# A nanobody against a Frankiaceae helix-turn-helix regulator

Target, a helix-turn-helix transcriptional regulator from Frankiaceae: MTGVTGRLLSLGDVAALLVETSPTGTISRQTADAITRRKGFPDPVTRTAAGRLWDEEQVRAWIAEHRRPPEAPPDTGPLR

Starting nanobody, numbered sequentially along its chain: EVQLVESGGGLVQAGGSLRLSCVASGIISDTNFLAWYRQPPGNERDWVATIRRSLEWYADSVKGRFTVSRDNAKNTLYLQMNSLEPEDTATYYCWDFNRRIWGQGTLVTVSS

Predicted complex (target, then binder):
Amino acid sequence: MTGVTGRLLSLGDVAALLVETSPTGTISRQTADAITRRKGFPDPVTRTAAGRLWDEEQVRAWIAEHRRPPEAPPDTGPLR
Amino acid sequence: EVQLVESGGGLVQAGGSLRLSCVASGIISDTNFLAWYRQPPGNERDWVATIRRSLEWYADSVKGRFTVSRDNAKNTLYLQMNSLEPEDTATYYCWDFNRRIWGQGTLVTVSS
Repeated sequence: MTGVTGRLLSLGDVAALLVETSPTGTISRQTADAITRRKGFPDPVTRTAAGRLWDEEQVRAWIAEHRRPPEAPPDTGPLR
Repeated sequence: EVQLVESGGGLVQAGGSLRLSCVASGIISDTNFLAWYRQPPGNERDWVATIRRSLEWYADSVKGRFTVSRDNAKNTLYLQMNSLEPEDTATYYCWDFNRRIWGQGTLVTVSS
């Protein structure tokens, strides 16, 4: 376990991060909830009366591994 | 119309550090994907790192050594390169996904 240097994230905060990977710029809370329940998604570090909380660093690492950015076209010039 | 200009390249010893800059002549939206690529001599361009807002992605070969960042007020993308190895020798290019433009490149040479 790495030390926590950032914030704890609510489901809404996780949804906001997931939106950053989306071309449409939207992800519903229901969709975010489904994603947080997938095998391999980080476990919540704690629960409050308002819900589950996750470590920000762990969620960002999961996103970096599982939500790849688009690729630039190759710099090959005209048709080959 | 909008141009990307890389700078900060040069000759550095293995184990050293360099910081590359990519300055855009126009506003860079924070919703844009911005990336660094590199082209080693005689080889194809390889992906290095990508940033969008607060998310960063890295090629396995540079994870832990390179950090991509941006300063929206300066319309500038950065690449901090630490623990440089001879295999990092390449011309480094920035890429703007929204505008679909490349910069001119900046050469990094890492000597042993």

All structures and outcomes here were computed, and none was measured.

## 1. Ser54Leu

Per the model, binding after Ser54Leu moved downward from the baseline, the starting design. In CDR2, Ser54 had hydrogen-bonded to target Glu20 and Arg60 through both backbone and side chain. The mutant could not be placed reliably, probably because leucine lacks the hydroxyl.

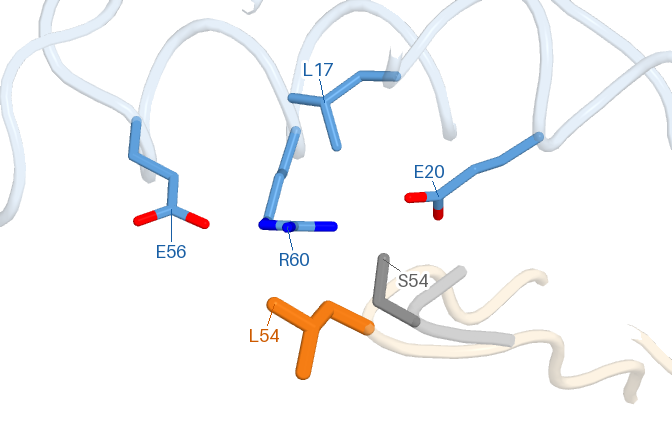
Ser54Leu near target Glu20 and Arg60, with the old side chain gray, the new one orange and target residues blue. The close-ups each come from a single predicted structure, whose polar contacts are dashed; the discussion ignores those that don't recur across predictions.

## 2. Arg52Ser/Trp57Asp

Arg52Ser/Trp57Asp weakened the predicted interaction. In CDR2, Arg52 had hydrogen-bonded to the target's Glu20 backbone, while Trp57 covered target Ala64 and Pro69 and bonded to the Arg67 backbone. Either shortening could explain why no dependable complex emerged.

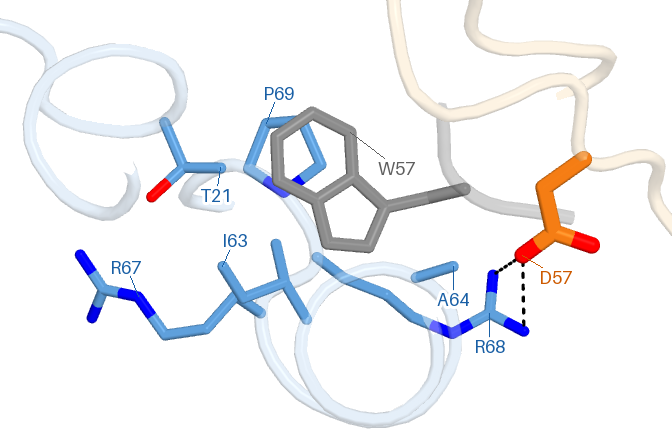
Trp57Asp near target Ala64, Arg67 and Pro69.

## 3. Trp57Gln/Trp95Phe

With Trp57Gln/Trp95Phe, predicted affinity decreased. Trp95, in CDR3, had rested against target Ala72 and Pro73. Both substitutions reduced the ring surface offered to the proline-rich loop, a plausible but unseparated cost, and the binding mode became uncertain.

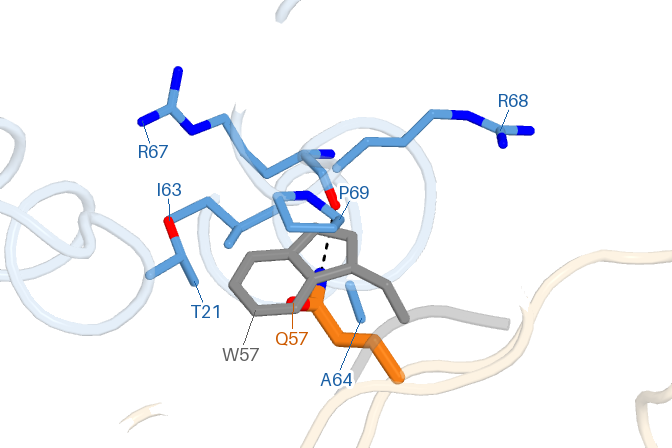
Trp57Gln near target Ala64, Arg67 and Pro69.

## 4. Thr50Leu

Modelled binding fell after Thr50Leu. The compact CDR2 threonine had touched target Pro69. Leucine may have been too bulky there, although the mutant yielded no trustworthy structure to show this.

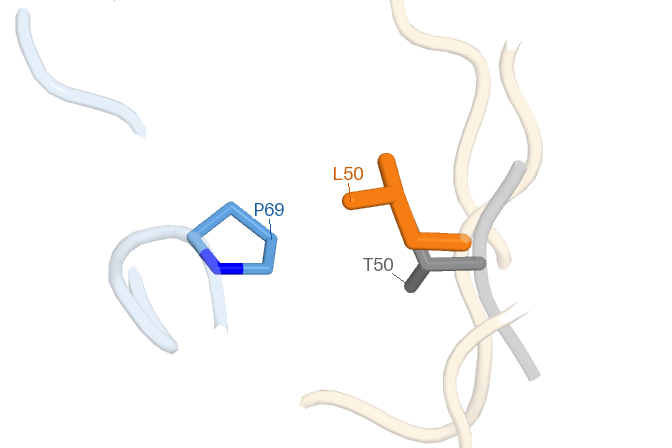
Thr50Leu beside target Pro69.

## 5. Arg53His

Arg53His loosened the predicted association and left its geometry unresolved. Arg53, in CDR2, had lain against target Glu20. Shorter and mostly neutral, histidine presumably complemented that carboxylate less well.

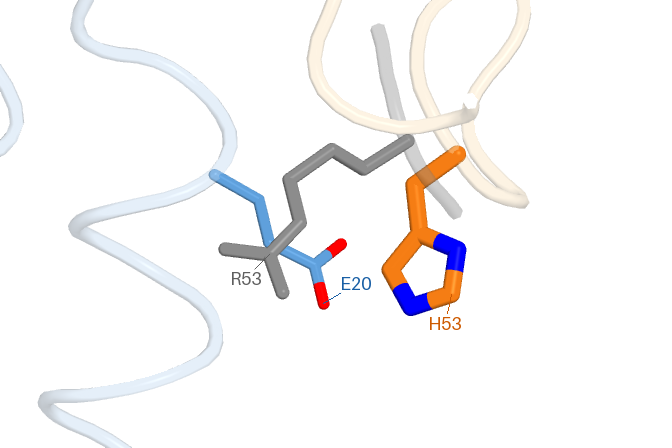
Arg53His beside target Glu20.

## 6. Leu55Gln/Trp57Phe

Computed affinity decreased with Leu55Gln/Trp57Phe. Leu55, in CDR2, had nestled against helical target residues Glu20 and Ile63. Glutamine added polarity there, while phenylalanine gave up Trp57's hydrogen-bond donor; either might have unsettled the complex, which lacked a reliable orientation.

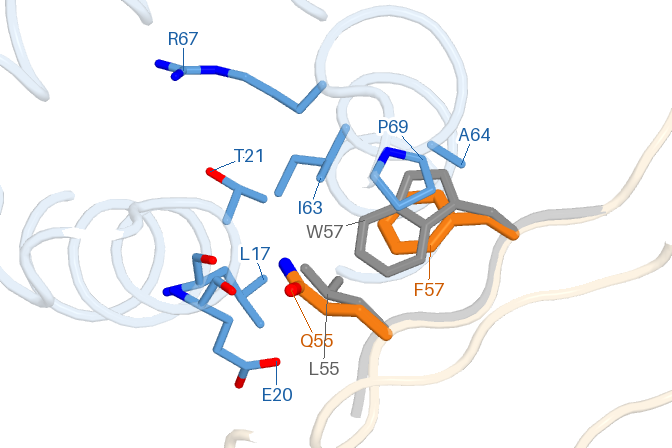
Leu55Gln/Trp57Phe, laid onto the earlier design's pose, near target Glu20, Ile63 and Pro69.

## 7. Ser54Arg

In the model, Ser54Arg lowered binding. Arginine could in principle pair with target Glu20, but it removed the hydroxyl and put a long cation near target Arg60. No convincing arrangement was found.

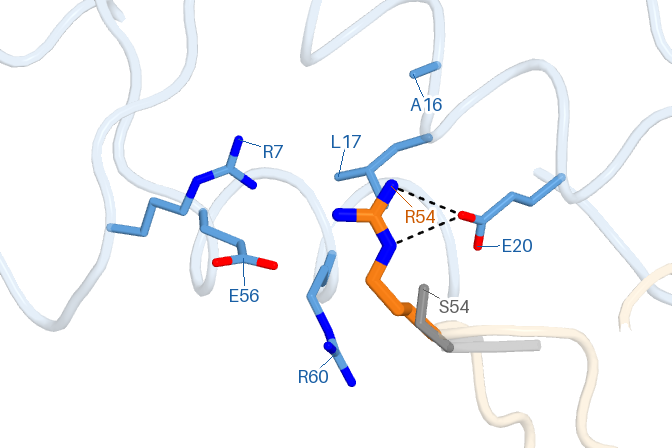
Ser54Arg near target Glu20 and Arg60.

## 8. Arg53Gly/Ser54Ala

Arg53Gly/Ser54Ala weakened the computed interaction, leaving the docking uncertain. Alanine was small enough to fit but could not reproduce serine's side-chain bonds, and glycine removed another contact with target Glu20. Their separate costs were unknown.

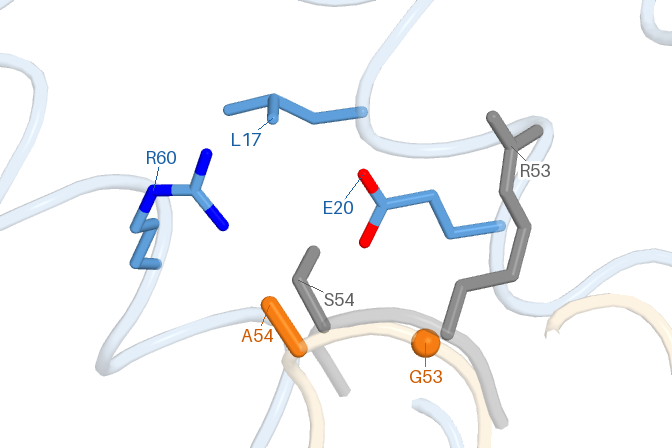
Arg53Gly/Ser54Ala near target Glu20 and Arg60.

## 9. Arg53Gly/Ser54Arg

For Arg53Gly/Ser54Arg, expected affinity declined, again without a settled structure. Shifting the arginine one position along preserved net charge, but apparently could not replace the original contacts with target Glu20 and Arg60.

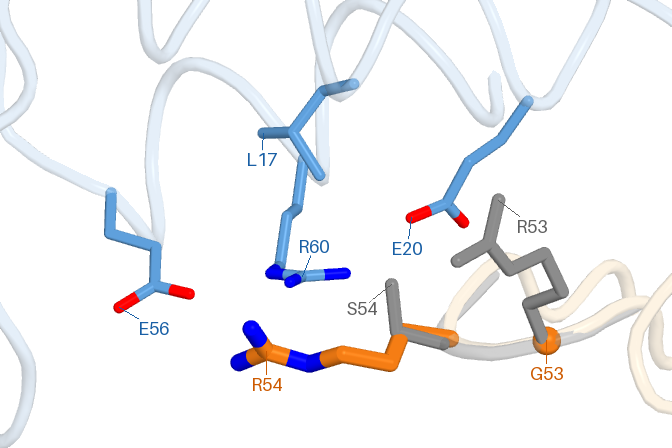
Arg53Gly/Ser54Arg, laid onto the earlier design's pose, near target Glu20 and Arg60.

## 10. Ser54Glu/Phe97Tyr

Predicted binding moved downward after Ser54Glu/Phe97Tyr. Glutamate replaced the hydroxyl with a like charge beside target Glu20, a possible reason no firm placement emerged. The effect of tyrosine in CDR3, where Phe97 had met target Pro70 and Glu71, could not be isolated.

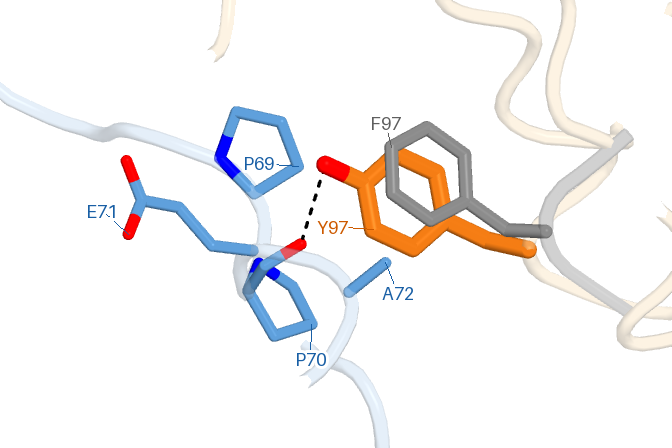
Phe97Tyr near target Pro70 and Glu71.

## 11. Leu55Met/Phe97Glu

Leu55Met/Phe97Glu strengthened the predicted interaction and became the baseline. Flexible, nonpolar Met55 kept the contacts with target Glu20 and Ile63, reached Ala64 and gained a backbone hydrogen bond to Glu20. Glu97 retained target Pro70 but lost Glu71. Elsewhere, binder Arg45 bonded to the target's Thr76 backbone, while binder Trp47 and Arg100 met target Arg68 and Pro73, respectively. Neither substitution could be credited alone.

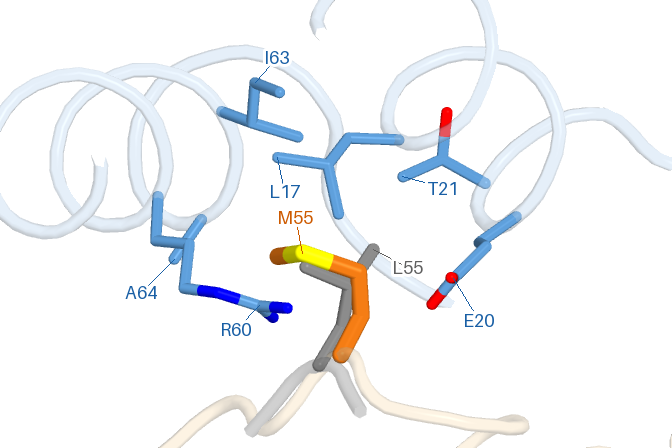
Leu55Met near target Glu20, Ile63 and Ala64.

## 12. Phe33Asn/Glu56Thr

With Phe33Asn/Glu56Thr, modelled affinity decreased sharply and no reliable complex remained. Phe33, in CDR1, had lain against target Pro69 and Pro70, whereas binder Glu56, in CDR2, only grazed target Ala64. Losing the aromatic ring was therefore the likelier cause, though it was not tested alone.

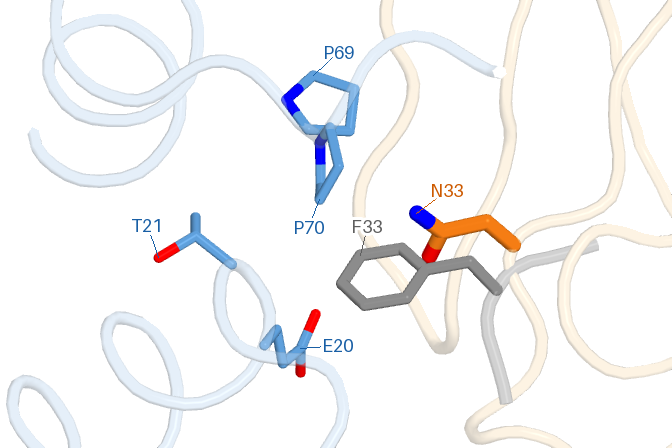
Phe33Asn near target Pro69 and Pro70.

## 13. Arg53Lys/Glu97Asp

Per the model, binding rose greatly after Arg53Lys/Glu97Asp, and this mutant became the baseline. Both substitutions preserved charge: Lys53 still touched target Glu20, and Asp97 still touched target Pro70. Binder Phe33 newly reached target Thr21, but these contacts did not explain so large a gain.

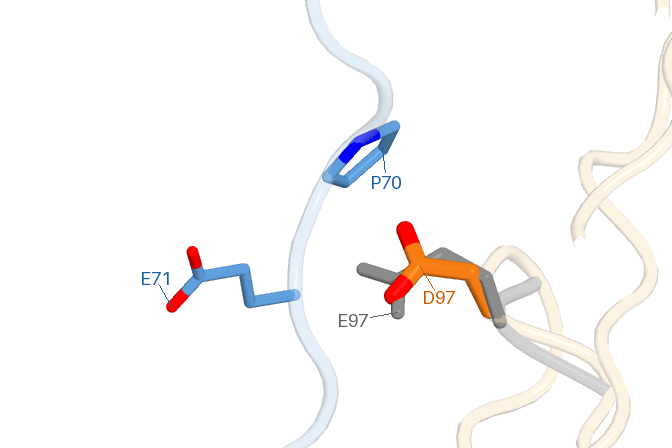
Glu97Asp near target Pro70 and Glu71.

## 14. Ser54Thr

Ser54Thr strengthened predicted binding and was carried into the baseline. Threonine kept serine's hydrogen bonds to target Glu20 and Arg60 and added close contact with Glu20, plausibly through its methyl group. Unlike the earlier replacements here, it preserved the hydroxyl.

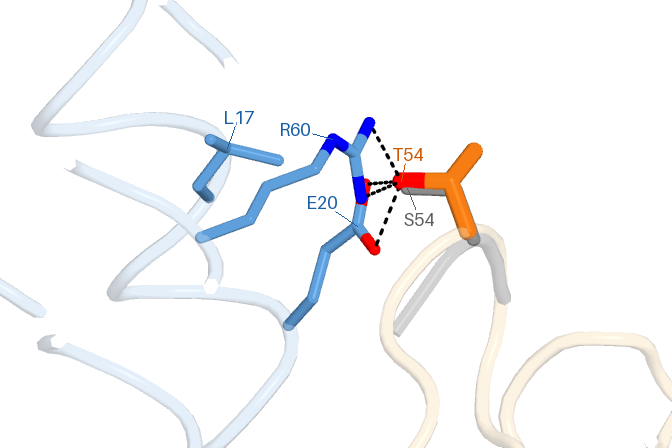
Ser54Thr near target Glu20 and Arg60.

## 15. Phe33Trp/Arg100Tyr

Computed affinity dropped steeply with Phe33Trp/Arg100Tyr. Trp33 kept target Pro69 and Pro70 but lost Thr21 and Pro23, which phenylalanine had also reached. Binder Arg52 lost its close contact with target Glu20 and its bonds to the Val19 and Ser22 backbones. Tyr100, in CDR3, met target Pro73 more fully than arginine had, evidently without compensating.

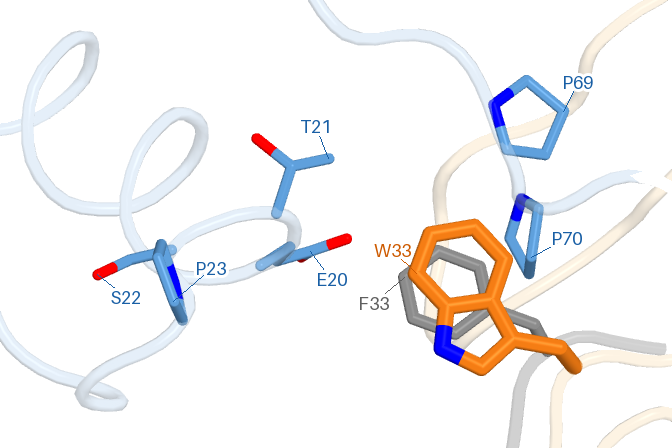
Phe33Trp near target Thr21, Pro23, Pro69 and Pro70.

## 16. Thr54Lys/Tyr58Asp

Modelled binding moved far downward after Thr54Lys/Tyr58Asp, and the complex became ill-defined. Lysine removed the hydroxyl serving target Glu20 and Arg60, the more obvious suspect. Tyr58 had made no lasting target contact, though replacing it might have disturbed CDR2.

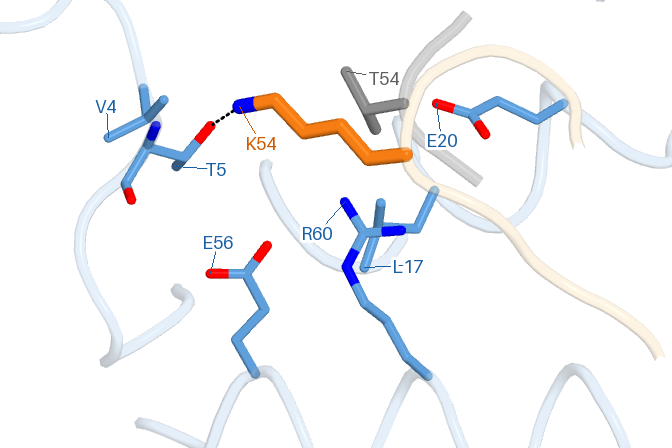
Thr54Lys near target Glu20 and Arg60.

## 17. Trp95Ile

Trp95Ile weakened the predicted interaction. Isoleucine did not maintain tryptophan's contacts with target Ala72 and Pro73. Binder Phe33 also lost target Thr21, and binder Asp97 lost Pro70, suggesting that the broad indole helped seat the wider interface.

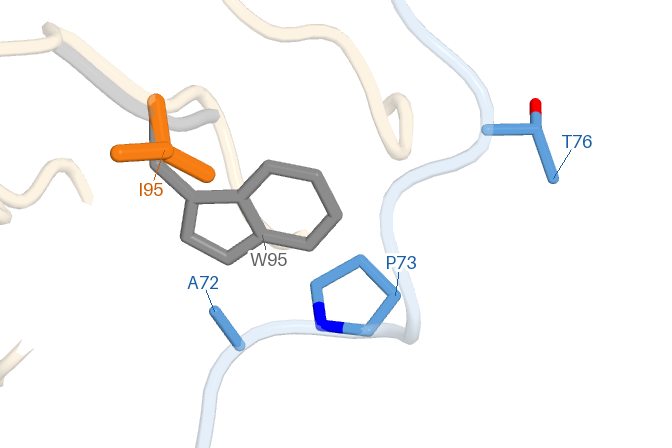
Trp95Ile near target Ala72 and Pro73.

## 18. Phe33Trp

With Phe33Trp alone, predicted affinity decreased. Tryptophan retained target Thr21, Pro69 and Pro70 but missed Pro23, while binder Arg52 again lost its Val19 backbone bond and close contact with Glu20. The larger ring probably disturbed this neighbor. The steeper fall in mutant 15 suggested that Arg100Tyr had added a penalty there.

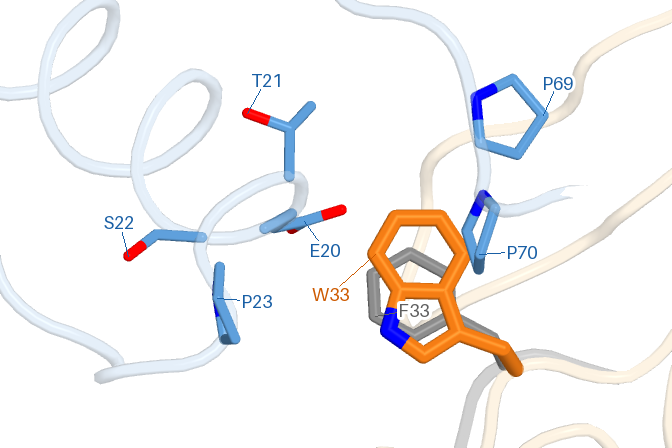
Phe33Trp near target Thr21, Pro23, Pro69 and Pro70.

## What the predictions favor

The best design was mutant 14, carrying Arg53Lys/Ser54Thr/Leu55Met/Phe97Asp, with a confidently modelled interface and much stronger predicted binding than the start.

Final sequence: EVQLVESGGGLVQAGGSLRLSCVASGIISDTNFLAWYRQPPGNERDWVATIRKTMEWYADSVKGRFTVSRDNAKNTLYLQMNSLEPEDTATYYCWDDNRRIWGQGTLVTVSS

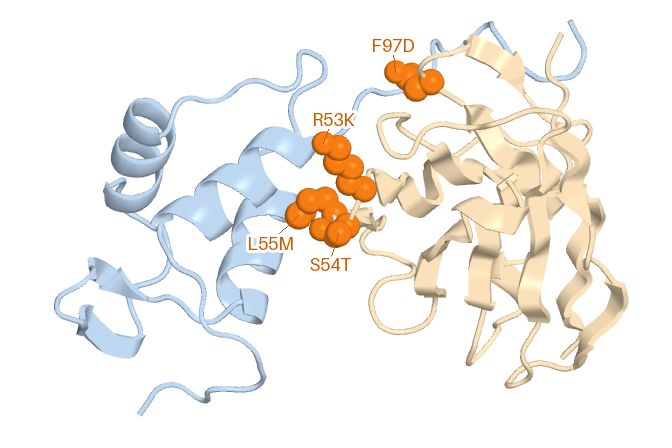
The final complex, with the target pale blue, the binder pale orange and side chains differing from the start as orange spheres.

Around target Glu20 and Arg60, the predictions favored a small hydroxyl-bearing residue at binder position 54, preferably threonine. Beside it, Arg52 bonded to the target backbone, a long cation suited position 53, and Met55 lay against target Leu17, Glu20, Ile63 and Ala64. Lys53, Met55 and Asp97 were supported only in paired substitutions.

Along the target's proline-rich loop, the predictions favored binder Phe33, Trp57 and Trp95 as aromatic surfaces, with compact Thr50 beside Pro69; Trp57 was only ever replaced alongside another residue. Binder framework residues Tyr37, Trp47 and Trp102 completed this face, and position 97 accepted an acid next to target Pro70.

The changes to avoid, by these predictions, were removing the hydroxyl at 54, enlarging Thr50 or Phe33, placing histidine at 53, and shrinking the rings that met the target's prolines.